Tuning a nanobody against a Brassiceae zinc-binding domain-containing protein

The target was a reverse transcriptase zinc-binding domain-containing protein from Brassiceae, possibly a single domain of it.

Target sequence: MCVLCKGAAETRNHLFYECSFTGQIWEHLTKGILGNSYTNVWSEIVTLISKCSREKNSLFCIRYALQASIHTIWRERNKIRHGEKPLPLSKLKKLIDKGVRNKLSLMRSKGLKGRETILQFWFETRLQIAIERME

Starting nanobody, numbered sequentially along the chain: QVQLQESGGGLVQAGGSLRLSCAASRSLSNVLFENWYRQPPGMQRELVATIFDEGFTYYADSVKGRFTISRDRARNTVYLQMNSLKPEDTGVYYCNAIEYDDEGPEFDVYWGQGTQVTVSS

Predicted starting complex, target first:
């Protein structure tokens, strides 16, 4: 039984990102970037990030969000299996978003070439999600 | 720069088994995950299996229950054990790794050269 959604078995493909709980995290992080190309199917995600077919700031944000969400979801799942109280979905979304923003802020402060607008890009994709929800 | 070298491919009859190896030229300390892909004749490359740094695994539905991905960190090698092989499993098998470079602005994506697997009926 998946300890995060409590509604399905924890199969290999469930946890990343077909689970109703983890899928909402992934959608929150990436739907604003991917738009109509959004997918929660692992094979599609891995293939997408293994290619250099997207704009480089967009691709970096997707890749970094993926690794940050994998680590956070795995830690949360393990904590719950060892008896800790589950964090609310909203808190996990905020934790991962903060980790992404911190990395992107660091890249900007280092003056990395081609990354000058990456933090602004991230914020714009958050605003796109908010606009869609208002409509 | 990392080189990935596949080995273990060959010709096998349906129902048989093969074990593929993917050796990395150095330890991958910041790996996000490692993958096996395959490219059937005349088709696009498709994901077969993933192993995460944490040890969790993913399998395509077409190979679930027949294939097992594993890793030996001491040998810097990822394996794909392929059992109950079918003619549909024929193709070039590629290993792939994605490594995060903490010091740079990039993820590094590595591909091997491929190893041929042919399953005869």
């Amino acid at each position: 039984m998946c300890v995060l959604c409590k509604g399905a078995a924890e199969t290999r493909n469930h946890l990343f990102y077909e689970c109703s709980f983890t899928g909402q995290i992934w959608e929150h992080l990436t739907k604003g970037i991917l738009g109509n190309s959004y997918t929660n199917v692992w094979s599609e995600i891995v293939t997408l990030i293994s290619k250099c077919s997207r704009e480089k700031n967009s691709l970096f944000c997707i890749r970094y969000a993926l690794q940050a969400s994998i680590h956070t979801i795995w830690r949360e799942r393990n904590k719950i299996r060892h008896g800790e109280k589950p964090l609310p979905l909203s808190k996990l979304k905020k934790l991962i978003d903060k980790g992404v923003r911190n990395k992107l802020s660091l890249m900007r402060s280092k003056g990395l070439k081609g990354r000058e607008t990456i933090l602004q890009f991230w914020f714009e994709t958050r605003l796109q999600i908010a606009i869609e929800r208002m409509e | 720069q990392v080189q990935l070298q596949e080995s273990g491919g060959g010709l096998v009859q349906a129902g048989g088994s093969l074990r593929l190896s993917c050796a990395a030229s150095r330890s991958l300390s910041n790996v996000l995950f490692e993958n096996w892909y395959r490219q059937p004749p005349g088709m696009q490359r498709e994901l077969v299996a993933t192993i995460f740094d944490e040890g969790f695994t993913y399998y395509a539905d077409s190979v679930k229950g027949r294939f097992t991905i594993s890793r030996d960190r001491a040998r810097n090698t990822v394996y794909l054990q392929m059992n109950s092989l079918k003619p549909e499993d024929t193709g070039v098998y590629y290993c792939n790794a994605i490594e995060y470079d903490d010091e740079g602005p990039e993820f590094d994506v590595y591909w091997g050269q491929g190893t041929q697997v042919t399953v005869s009926s």

All structures and changes in binding described here were predicted by computation, and none was confirmed by measurement.

The first round tested P105I in the binder's CDR3. The proline lay against the target's L112 and R115, and its backbone formed a hydrogen bond with R115. The swap brought a large predicted gain, and the variant became the template, the best design so far and the base for further swaps. I105 gave up the R115 contacts, kept L112 and reached the target's M107 and K110, while binder D102 formed a salt bridge with target K103. A branched hydrocarbon side chain probably covered this patch of methionine, leucine and lysine stem better than proline's compact ring.

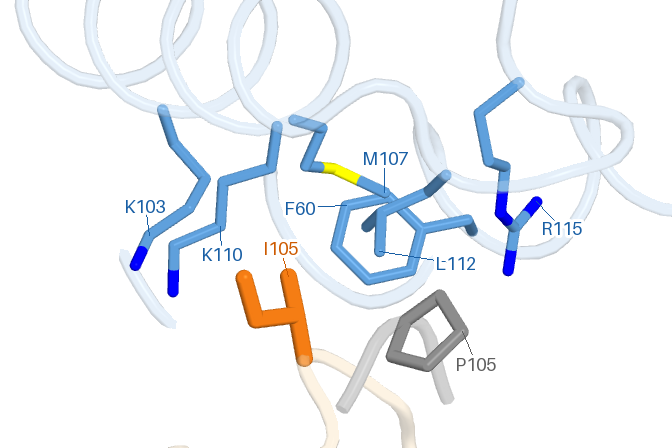
P105I near target F60, K103, M107, K110, L112 and R115, with the old side chain in gray, the new one in orange and target residues in blue. In every panel, a dashed line is a polar contact in that particular model; the text follows the consensus of the predictions, so the two can differ.

Round two tried N96F, at a CDR3 position that only grazed the target's S50. Predicted affinity was far lower, and the template stayed. The new ring rested on S50 and a few contacts appeared elsewhere, but the binder's framework residue Y37 lost its hydrogen bond to target T47 and its contact with V46. A bulky ring facing a small polar residue may have disturbed the fit nearby.

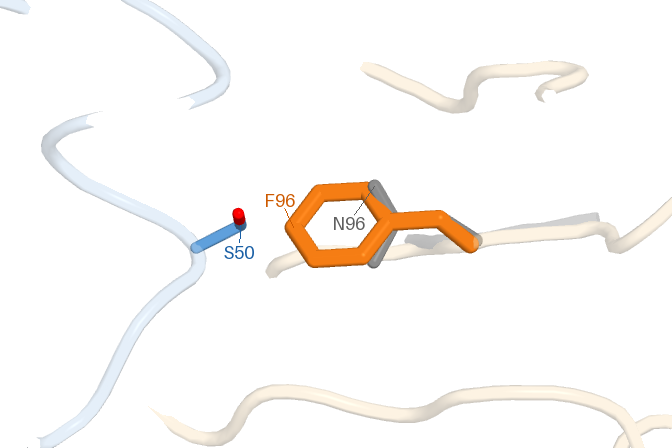
N96F beside target S50.

Next came F56G+Y100F. In CDR2, F56 lay against the target's R12, F16 and W74. In CDR3, Y100 touched target F60, Y64 and Q67 and was hydrogen-bonded to K103. The pair was predicted to improve binding and was carried forward. G56 hardly reached R12, and F100 kept the tyrosine's packing without its hydrogen bond. Binder F52 now met R12 but left target I70, which binder L32 picked up along with H71. Removing bulk may have let the loops resettle, although this round alone could not divide the credit between the swaps.

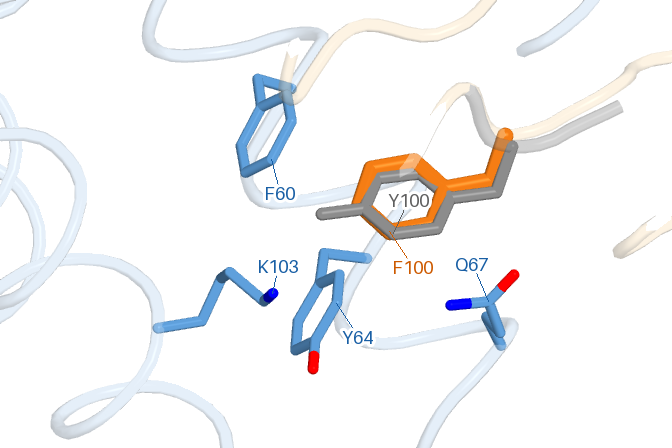
Y100F among target F60, Y64, Q67 and K103.

Round four combined F52W+G56A in CDR2, where F52 sat against the target's R12, F16 and W42, and G56 skimmed R12. The predicted effect was strongly negative, so neither swap was kept. Both new residues had the same partners as the old ones, but binder L32 lost target I70 and H71, and binder Y37 lost V46. The added bulk may have shifted the binder, and either swap could have been responsible.

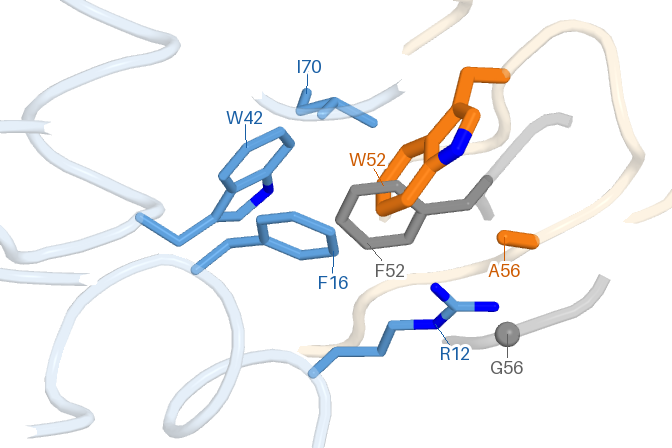
F52W+G56A with target R12, F16, W42 and I70.

F52Y then added just a hydroxyl to the ring that touched target R12, F16 and W42. This variant ranked far lower and was dropped. The binder was modelled in a different pose, with Y52 against the target's R108 and hydrogen-bonded to Q120. The original site seemed to have little room for a polar tip on the ring.

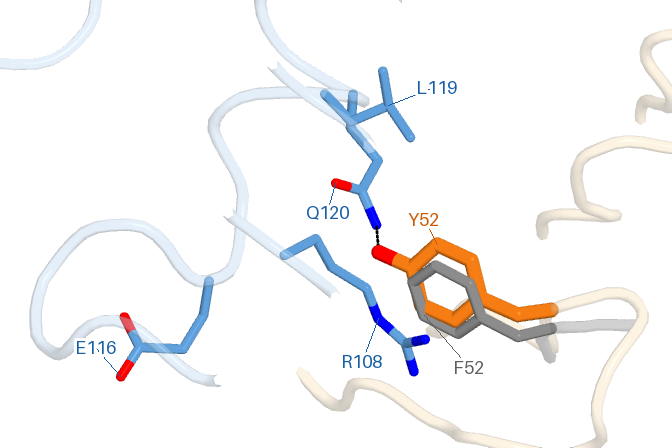
F52Y with target R108, E116, L119 and Q120, the old binder laid onto the new pose.

In round six, E106R reversed the charge of a CDR3 residue that formed a salt bridge with the target's R115. The result was a predicted loss, leaving the template as it was. R106 had no salt bridge and only brushed target F60. The likely reason was that an attraction to R115 had been exchanged for a like charge nearby.

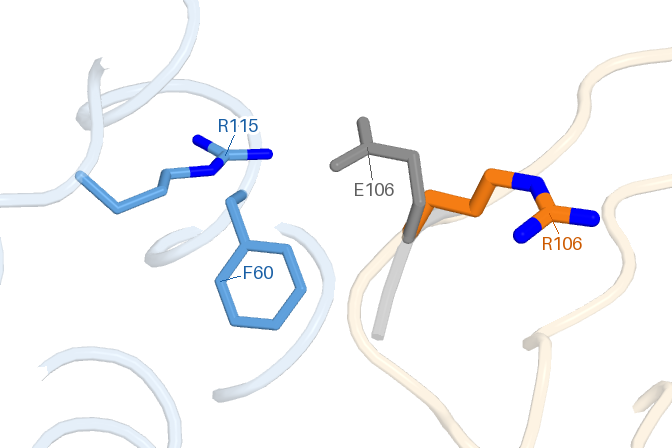
E106R near target F60 and R115.

Round seven turned to CDR1 with F33N. The phenylalanine nestled among the target's W42, V46, L66 and I70, all hydrophobic helix residues. The swap was predicted to impair binding severely and was not retained. N33 made only faint contact with target W42, V46 and I49, and binder L32 and Y37 also lost packing. A short polar amide probably could not fill this nonpolar surface as the ring had.

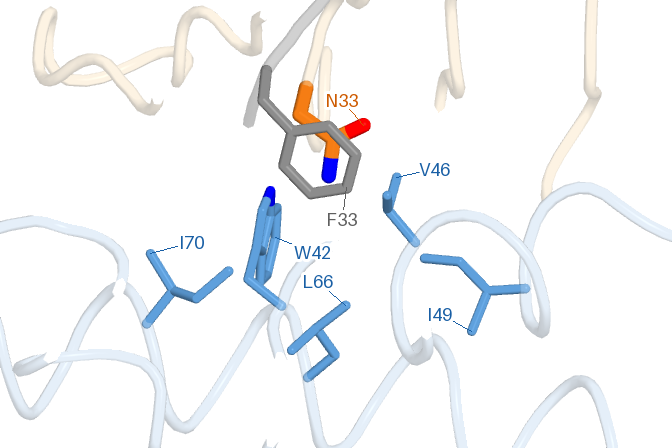
F33N with target W42, V46, I49, L66 and I70.

The neighboring CDR1 position received L32S, replacing a leucine that touched the target's Q67, I70 and H71. Predicted affinity was higher, and this variant became the template. S32 only lightly touched Q67 and I70, while binder F100 gained packing against target K103. The contacts did not fully explain the gain, though a smaller residue may have let CDR3 settle more comfortably.

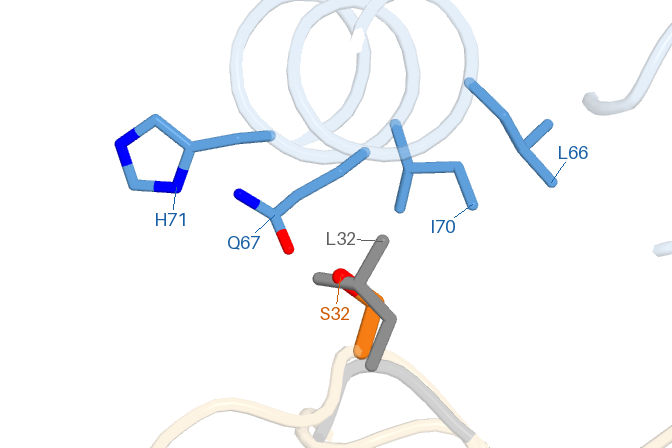
L32S near target L66, Q67, I70 and H71.

Round nine paired F33V+F52D. Binder F33 covered the target's W42, V46, L66 and I70, and binder F52 covered R12, F16 and W42. There was a large predicted loss, and the pair was discarded. The binder could not be placed reliably on the target, so no new contacts could be read. Losing both rings around W42 plausibly removed an anchor, but their separate effects were unknown.

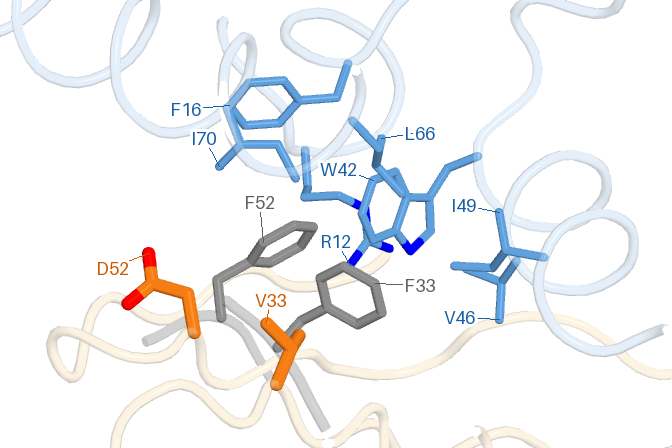
F33V+F52D with target R12, F16, W42, V46, I49, L66 and I70.

F33R followed, putting arginine in place of the ring that met target W42, V46, L66 and I70. It ranked far below the template, which stood. The model again settled on no trustworthy arrangement. Arginine is long, but burying its charge among these nonpolar residues would be costly, which agreed with the asparagine result in suggesting that the site preferred a hydrophobic ring.

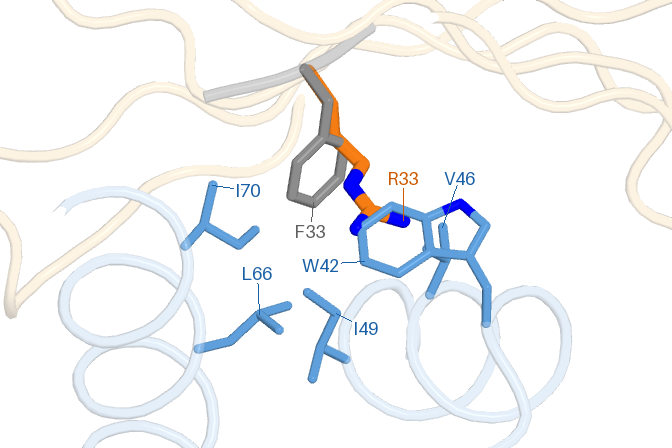
F33R laid onto the earlier design's pose, with target W42, V46, I49, L66 and I70.

Round eleven tested F107L in CDR3, where the phenylalanine lay along the target's F60, R63, Y64 and Q67. Predicted affinity fell sharply, and F107 was kept. The variant's position on the target was too uncertain to interpret. Since leucine is also hydrophobic, the site probably needed the reach and flat face of a ring, which can pack against both aromatic and arginine side chains.

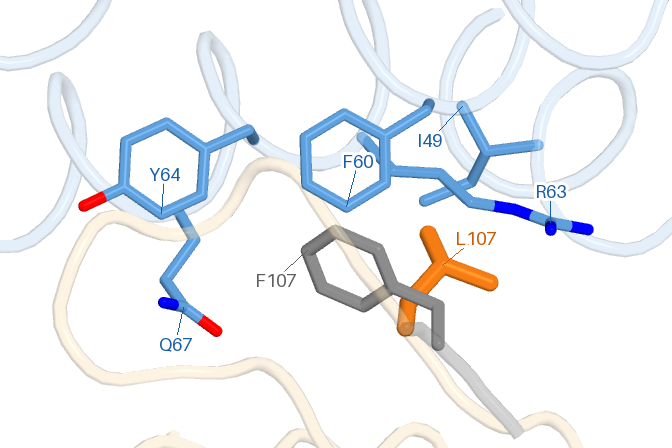
F107L laid onto the earlier design's pose, with target I49, F60, R63, Y64 and Q67.

F100Y then restored the starting tyrosine at a CDR3 position now touching target F60, Y64 and K103. The predicted effect was strongly negative, so phenylalanine stayed. Y100 regained its hydrogen bond to K103 but no longer packed against Y64. Binder I105 lost target K103 and L106, and binder N96 lost a hydrogen bond to target S50. The hydroxyl apparently cost more in surrounding fit than its bond returned. This suggested that Y100F had contributed in round three, although the template had since acquired L32S.

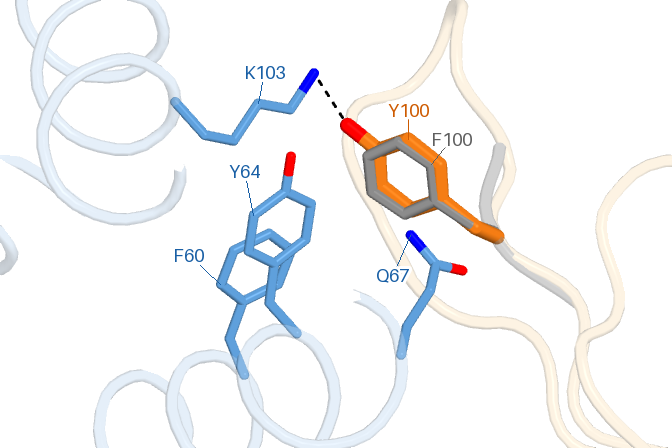
F100Y among target F60, Y64, Q67 and K103.

Round thirteen made the CDR2 swap Y58W, at a tyrosine resting on the target's N13 and W42. Predicted affinity was essentially unchanged, and the template was not replaced. W58 kept both partners, reached target R12 and S43, and formed a hydrogen bond with N13, while binder N96 lost its bond to target S50. The position evidently had room for a larger ring, but the gains and losses may have cancelled.

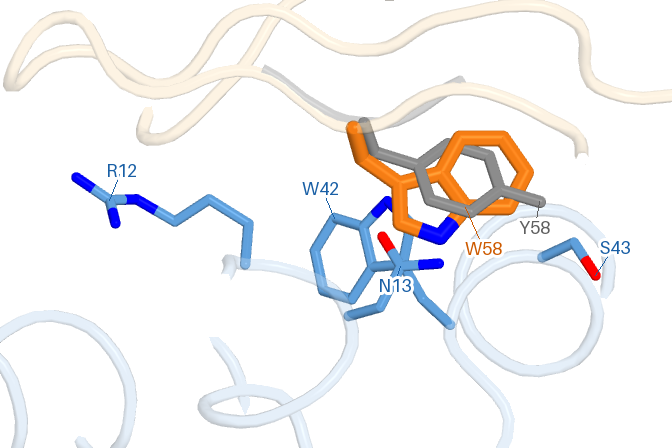
Y58W with target R12, N13, W42 and S43.

With F52V, the CDR2 ring that touched target R12, F16 and W42 gave way to a small branched side chain. The swap was predicted to impair binding greatly and was set aside. No dependable model of the complex emerged. Valine preserved the nonpolar character but was probably too short to span these target residues.

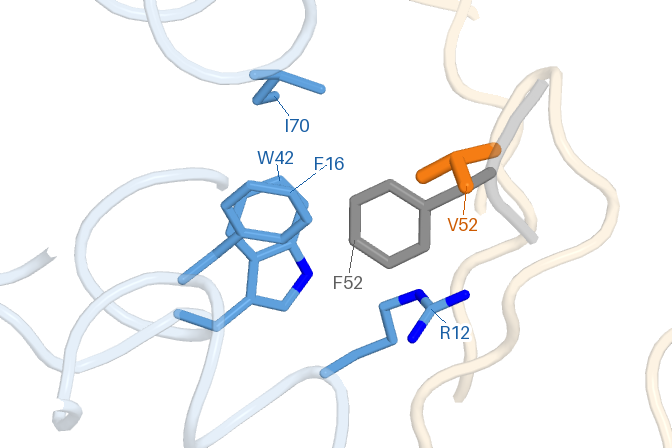
F52V laid onto the earlier design's pose, with target R12, F16, W42 and I70.

Round fifteen tried F52P at the same contact with target R12, F16 and W42. The variant ranked far lower, and the template held. Its placement on the target was also unresolved. Proline lacks an aromatic face and restricts the backbone, so it may have altered CDR2 as well. Together, the variants at position 52 pointed to a close match with the size and nonpolar character of phenylalanine.

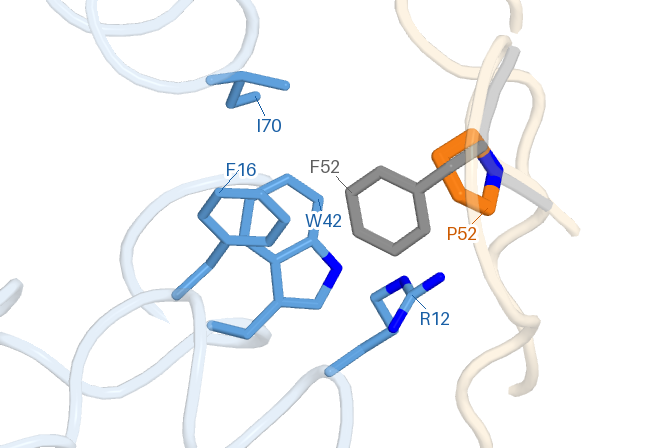
F52P laid onto the earlier design's pose, with target R12, F16, W42 and I70.

E54D shortened a CDR2 glutamate that formed a salt bridge with the target's R12 and lay against W74. It gave a predicted loss and was not adopted. D54 kept both interactions and added a hydrogen bond to W74, while binder I105 lost contact with target F60. The local contacts did not account for the loss, though the shorter reach may have tugged the binder slightly out of place.

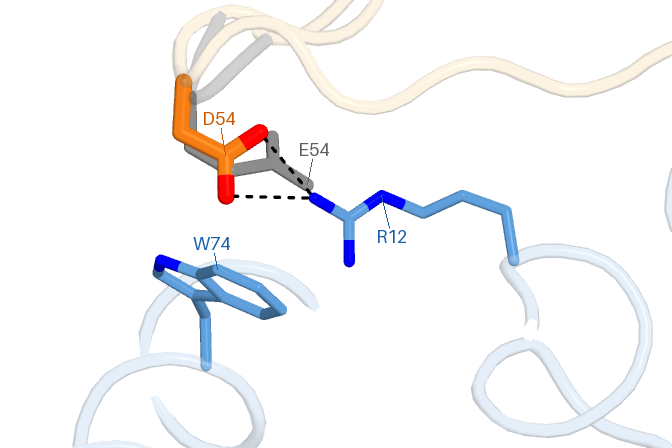
E54D between target R12 and W74.

The best design overall was the template from round eight, carrying L32S+F56G+Y100F+P105I. It ranked far higher than the starting nanobody, and its interface was predicted with confidence.

Final sequence: QVQLQESGGGLVQAGGSLRLSCAASRSLSNVSFENWYRQPPGMQRELVATIFDEGGTYYADSVKGRFTISRDRARNTVYLQMNSLKPEDTGVYYCNAIEFDDEGIEFDVYWGQGTQVTVSS

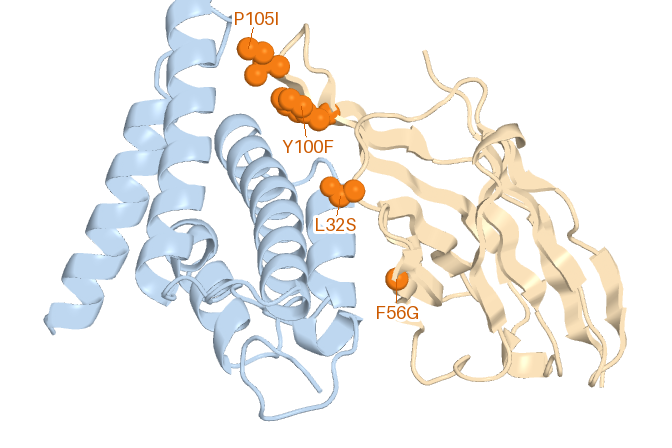
The whole final complex, with the target in pale blue, the binder in pale orange and side chains that differ from the start as orange spheres.

For this target, the predictions favored phenylalanine at four binder positions. F33 covered the target's W42, V46, L66 and I70, and F52 met R12, F16 and W42. F100 lay against target F60, Y64 and K103, and F107 against F60, R63, Y64 and Q67. Beside them, the predictions preferred the branched, nonpolar I105 to proline on the target patch around L106, M107 and L112. They also favored glutamate at binder positions 54 and 106, paired with target R12 and R115.

Binder Y37, T50 and N96 supplied modelled hydrogen bonds to target T47, W42 and S50, respectively, although Y37 and T50 were never varied. A small serine was preferred to leucine at binder position 32, glycine at 56 was favored only as part of a pair, and position 58 tolerated tyrosine or tryptophan. The changes to avoid, by these predictions, were polar or charged residues at 33, any of the tested replacements at 52, leucine at 107, a hydroxyl on the ring at 100, a bulky ring at 96, a shorter acid at 54 and a positive charge at 106.